# Side-chain recognition between a minibinder and yvoA

The target is the HTH-type transcriptional repressor yvoA.

Target sequence: MLAERGMVRSVQGRGSFVEEAPLRYAIGRRVRFSENVIAAGRSPRGRLIGVATVVDAEPARRLALPPRTPLLRVELVSSANAVPLSRSTSWFEQARFEGLEAELHRTGSVSRAFAAHGIADYTRLETVISARPVDPAEQELLELPAGRAVLVVDAVNADAGGRPIQVQRTRFAADRVHLIVGS

Starting binder sequence: MKKKILLEVERSIDKDGNSSLKIKVTGETSSKDSKKLKYKEVPIPFYDKSTGKPNTVKIRMYVEE

Co-folded model of the target and the binder:
């Protein structure tokens, strides 16, 4: 067995510590936020911070929809043990996912809302990963000081037939999360 | 101070032959103002066990002109 890996380190050179090791966050088919957090032995929580109907040509295009199609835009903050890990923005075709907002209010989970709409099986069509410094809104929502980094995951999810169902941009606190692809 | 964020991509293969990618921020370097950065995307192939097919994740890297 051949393995190639780097070393993960937290705070160095201190006589005491308060930080936990970064969470290994799997990105893949039907891998849900809560499952990642529970697998790490932590308590997951999703907080819905915004829902709106919008017209936005860019996510509409990525959903293979006409540019003026009404979209449901959803914003969530996701936490483990009361520590914020990520903020996500998602876009869905509003007409297809009528009632999704009510499910999101009840559960704070996009995966559960999909299941309630008969979508139990979905995959990623494309995934783009980048990193950048945290912005002021992310500093507040993710409880990060200036100068820290976010890992940005831009993804399009599709149903079993290959039809796009969700465009998502997730900003992970890079100090708290390492992304795993292909698990 | 101006910063460029460094991404590390590590490929691991377990005893059963399954491969995975770990992506993390590993550091920073000084750079010029990023407002005019262009980018390139580097496709990294992997076997997607959830579909049973090859797949690709793209790493977006910002470059200075």
């Amino acid at each position: 067995m051949l393995a190639e890996r780097g070393m993960v380190r937290s705070v160095q050179g201190r006589g005491s510590f308060v930080e936990e090791a970064p969470l290994r966050y799997a990105i893949g088919r039907r891998v849900r936020f809560s499952e990642n957090v529970i697998a790490a032995g932590r308590s997951p929580r999703g907080r819905l911070i915004g829902v709106a109907t919008v017209v936005d040509a860019e996510p509409a295009r990525r959903l293979a929809l006409p540019p003026r199609t009404p979209l449901l835009r959803v914003e969530l903050v996701s936490s483990a043990n009361a520590v914020p890990l990520s903020r996500s923005t998602s876009w869905f075709e509003q007409a297809r996912f009528e009632g999704l907002e009510a499910e999101l209010h009840r559960t704070g989970s996009v995966s559960r809302a999909f299941a309630a709409h008969g979508i139990a099986d979905y995959t990623r069509l494309e995934t783009v990963i980048s990193a950048r410094p945290v912005d002021p809104a992310e500093q507040e929502l993710l409880e990060l000081p200036a100068g820290r980094a976010v890992l940005v995951v831009d993804a399009v999810n599709a149903d079993a037939g290959g039809r796009p169902i969700q465009v998502q941009r997730t900003r992970f606190a890079a100090d708290r999360v390492h992304l795993i692809v292909g698990s | 101070m101006k910063k460029k964020i460094l991404l590390e991509v590590e490929r691991s293969i377990d005893k059963d032959g399954n491969s995975s990618l770990k992506i993390k921020v590993t550091g920073e370097t000084s750079s010029k103002d990023s407002k005019k950065l262009k980018y390139k995307e580097v496709p990294i192939p992997f076997y997607d066990k959830s579909t049973g097919k090859p797949n690709t994740v793209k790493i977006r890297m910002y470059v200075e002109e």

Every structure and every effect on binding described here is a computational prediction, not an experimental measurement.

## Binder strands 2 and 4

The substitution I23->H is expected to reduce affinity. In the starting design, I23 on strand 2 rests against target I129 and forms a main-chain hydrogen bond with target L179. With histidine, the binder cannot be placed reliably, perhaps because a polar ring is a poor match for these aliphatic neighbors. The starting design remains the incumbent, the best design so far.

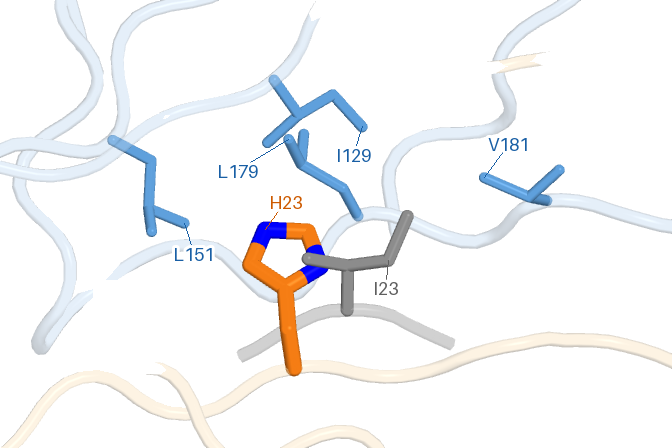
I23->H is shown with target I129, L151, L179 and V181, the old side chain in gray, the new one in orange and the target residues in blue. In every panel, a dashed line is a polar contact in that particular model; the discussion ignores those that don't recur across predictions.

With R60->I, predicted affinity rises. R60, on strand 4, contacts target V128 and S130 but also brings its positive charge close to target R169. Isoleucine keeps the V128 contact and the backbone hydrogen bond to target I129, so relief of repulsion is a plausible source of the gain. The binder also shifts: its K49 meets target S183, its residues 7 and 60 leave target S130, and its S50 loses a hydrogen bond to target R29. This mutant becomes the incumbent.

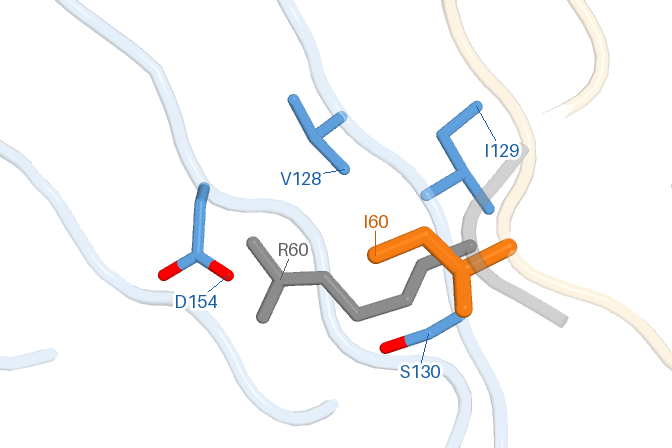
R60->I is shown with target V128, I129, S130 and D154.

K58->R, on the same strand, is computed to be strongly favorable. Both residues lie against target V128 and pair through the backbone with target T127 and I129, so these contacts do not explain the gain. The pose adjusts, bringing binder L7 back to target S130 and binder I23 onto target V181, and this added packing may contribute. R58 is carried forward with I60.

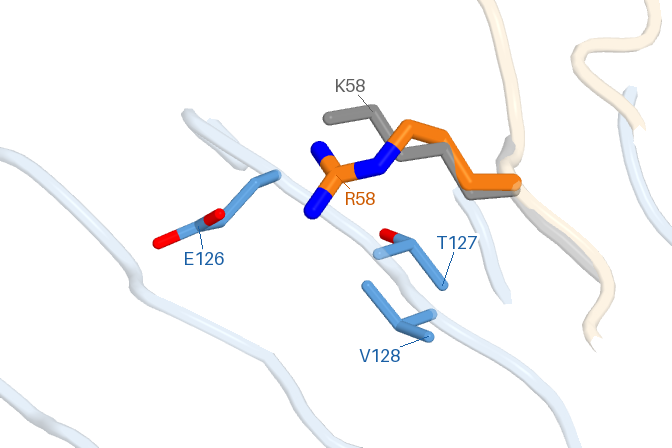
K58->R is shown with target E126, T127 and V128, the old binder superimposed on the new pose.

## Binder strands 1 and 2

I5->Y is strongly disfavored by the calculation. The incumbent's I5, on strand 1, sits against target A131, R132, P133 and A149. The mutant yields no dependable model of the complex, and one possibility is that this patch cannot accommodate a large aromatic ring.

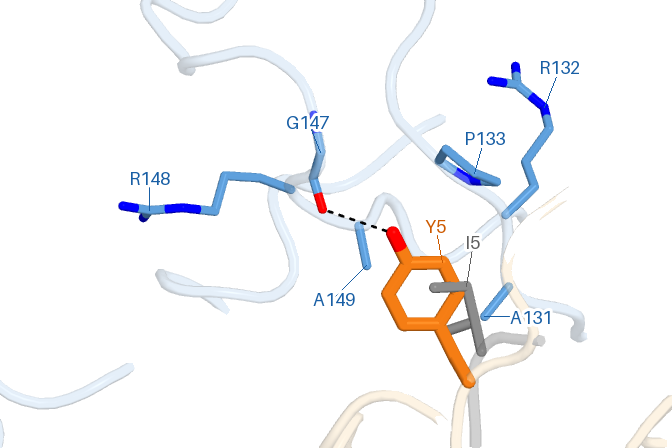
I5->Y is shown with target A131, R132, P133, G147, R148 and A149.

For I5->M, predicted affinity falls sharply. Methionine reaches the same target residues as isoleucine, while binder I23 loses touch with target V181 and binder T51 meets target R29. These small differences do not clearly account for the loss. Together with the tyrosine result, it suggests that the site prefers a compact, branched shape, and I5 stays.

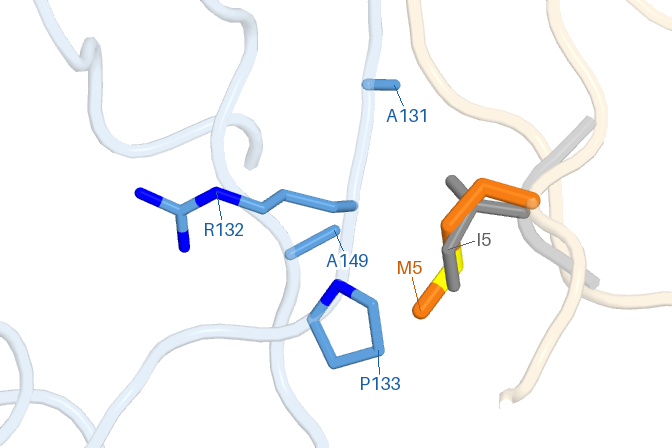
I5->M is shown with target A131, R132, P133 and A149.

S19->P, on strand 2, is expected to reduce affinity greatly. Serine and proline both only graze target G182, but the binder shifts in the mutant. Proline lacks an amide hydrogen and restricts the backbone, so it may distort a strand that pairs with the target. Serine is retained.

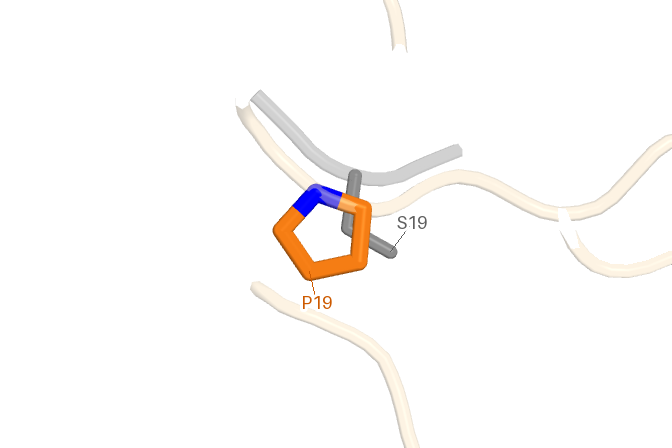
S19->P is shown with no target residue near enough to be drawn.

K24->I is computed to be highly unfavorable. Binder K24 leans on target H178, and with isoleucine there the bound arrangement becomes uncertain. A long, flexible, polar side chain may suit this spot better than a branched hydrocarbon, although the contact alone leaves the cause open. The incumbent stands.

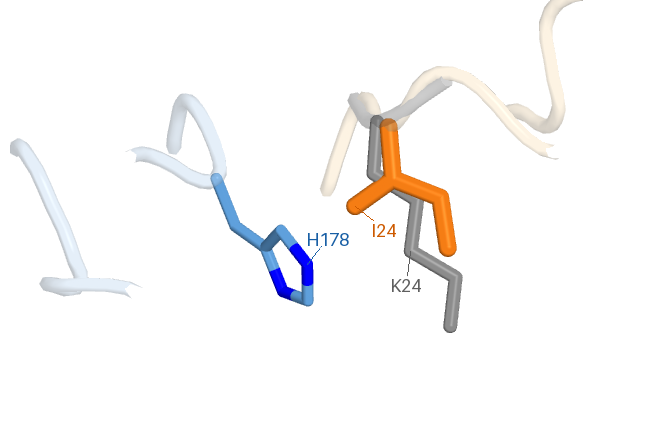
K24->I is shown with target H178.

With I23->Y, predicted affinity drops steeply. In the incumbent, I23 nestles among target I129, L179 and V181, whereas the mutant has no trustworthy placement. As with histidine, a flat ring may fit poorly among these branched side chains, and the substitution is discarded.

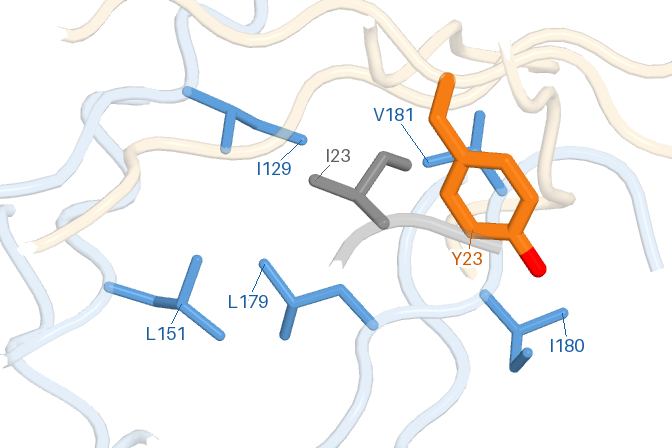
I23->Y is shown with target I129, L151, L179, I180 and V181, the mutant superimposed on the earlier design's pose.

## Along the target's C-terminal segment

F46->Y, on binder strand 3, is expected to enhance affinity. Either ring covers target V181 and G182, and the added hydroxyl has no evident partner. Elsewhere, binder N55 gains a hydrogen bond to the backbone of target R124, so the benefit may be indirect. Y46 joins R58 and I60 in the incumbent.

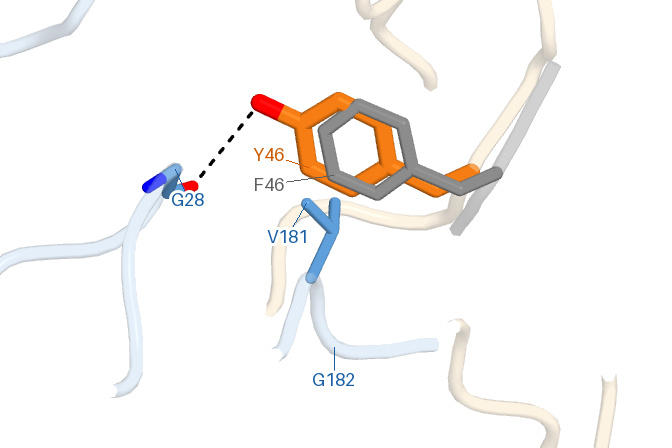
F46->Y is shown with target G28, V181 and G182.

K22->L leaves predicted affinity essentially unchanged. On strand 2, K22 lies across target H178 and I180, with its charge near target R24. Leucine preserves the packing and removes the like-charge pairing, which suggests that this repulsion costs little. The incumbent keeps lysine.

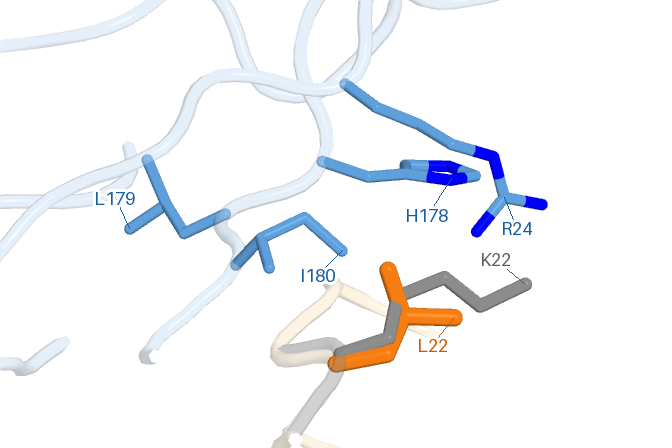
K22->L is shown with target R24, H178, L179 and I180.

## Along the target strand from T127 to P133

K3->P is computed to be neutral. K3, near the start of binder strand 1, only brushes target P133, while proline settles against it. The closer contact appears to bring no net benefit at this peripheral site, and the substitution is not adopted.

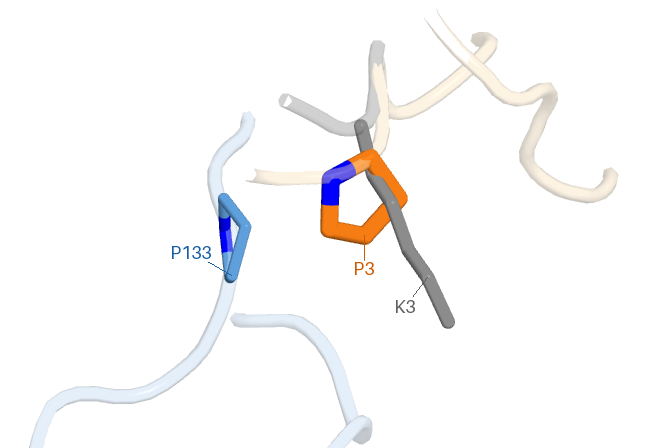
K3->P is shown with target P133.

L7->S is disfavored by the calculation. L7, also on strand 1, contacts target S130 and A131. Serine makes no lasting contact with the target, and the binder takes up a different pose. The nonpolar bulk of leucine probably helps hold the strand in position, and L7 remains.

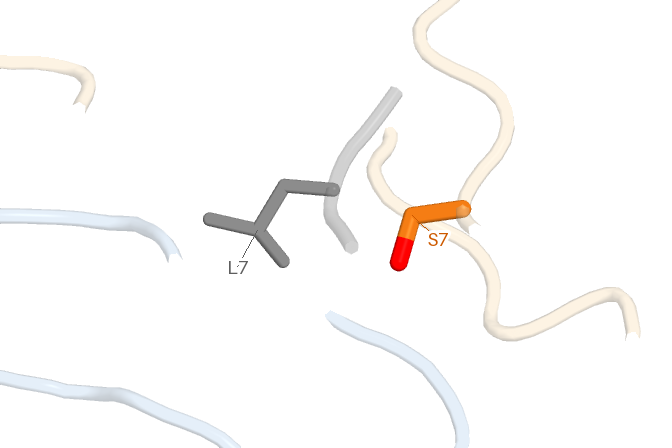
L7->S is shown with the old binder superimposed on the new pose and no target residue near enough to be drawn.

I23->F is expected to reduce affinity severely. The incumbent's I23 touches target I129 and L179 and bonds to the L179 backbone, but no reliable complex emerges with phenylalanine. Because this ring is nonpolar, polarity alone cannot explain the losses at this position. Histidine, tyrosine and phenylalanine together point to ring shape or bulk as the likely problem, and isoleucine stays.

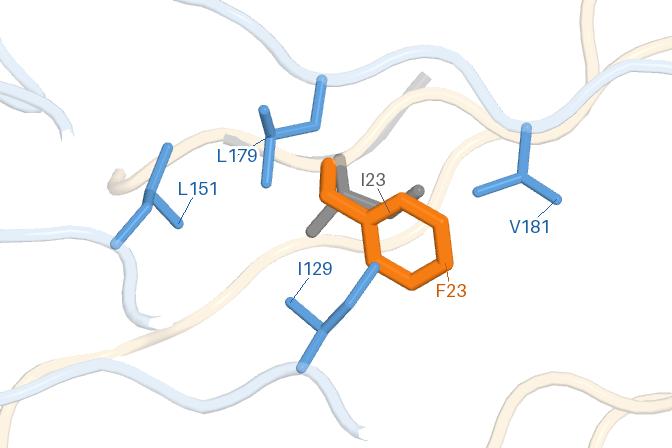
I23->F is shown with target I129, L151, L179 and V181.

With L7->I, predicted affinity holds about level. Isoleucine keeps leucine's contacts with target S130 and A131 and also reaches target L151. Binder S50 gains a hydrogen bond to target R29 and binder I59 meets target I129, while binder T51 leaves target T123. The position seems to accept either branched hydrocarbon, and the incumbent is unchanged.

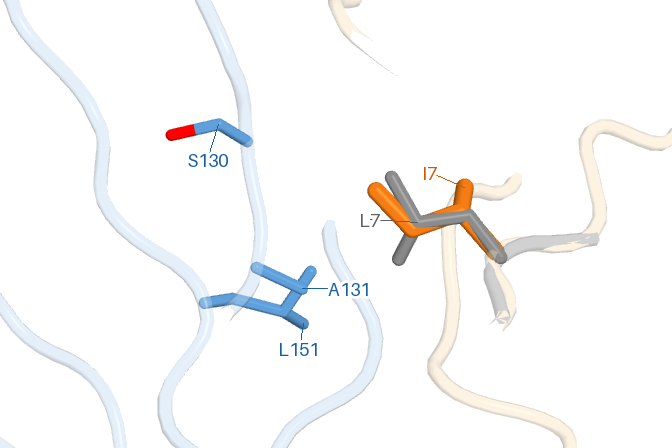
L7->I is shown with target S130, A131 and L151.

V57->A is computed to be very unfavorable. From binder strand 4, V57 spans two target strands, touching T127 and I129 on one and V181 on the other. The alanine mutant cannot be positioned with confidence. Removing two methyl groups plausibly leaves a gap in the middle of the interface, and valine is kept.

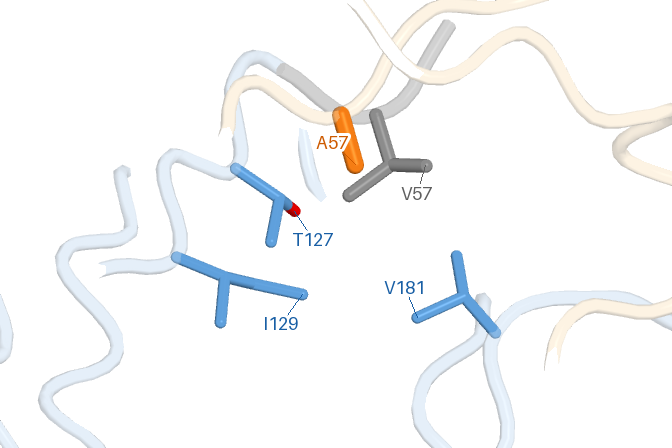
V57->A is shown with target T127, I129 and V181.

## The interface as a whole

The best design carries F46->Y/K58->R/R60->I. Its predicted affinity is far above that of the starting design, and its interface is modelled with confidence.

Final binder sequence: MKKKILLEVERSIDKDGNSSLKIKVTGETSSKDSKKLKYKEVPIPYYDKSTGKPNTVRIIMYVEE

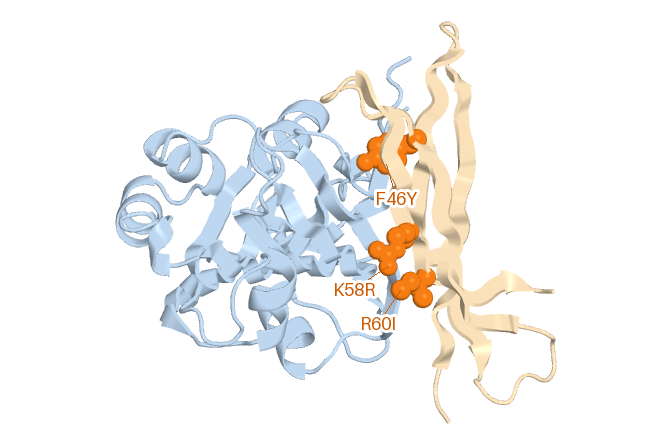
The whole final complex is shown with the target in pale blue, the binder in pale orange and the side chains of F46->Y/K58->R/R60->I as orange spheres.

The predictions favor a binder that pairs its backbone with two stretches of the target. Binder S19, L21 and I23 hydrogen-bond to target S183, V181 and L179, while binder R58 and I60 run along target T127 to I129.

The side chains that appear to carry the interface are branched and aliphatic: isoleucine at binder position 5 against target A131 to P133 and A149, isoleucine at 23 against target I129 and L179, valine at 57 between the two target strands, and leucine or isoleucine at 7. Around them, the calculation prefers tyrosine at 46, uncharged isoleucine at 60, where arginine lies near target R169, and arginine at 58, which forms a salt bridge with target E126 in the final model. Binder positions 3 and 22 tolerate the substitutions tried.

The changes to avoid in the binder, by these predictions, are aromatic rings at 5 or 23, methionine at 5, smaller side chains at 7 or 57, proline at 19, and isoleucine in place of lysine at 24.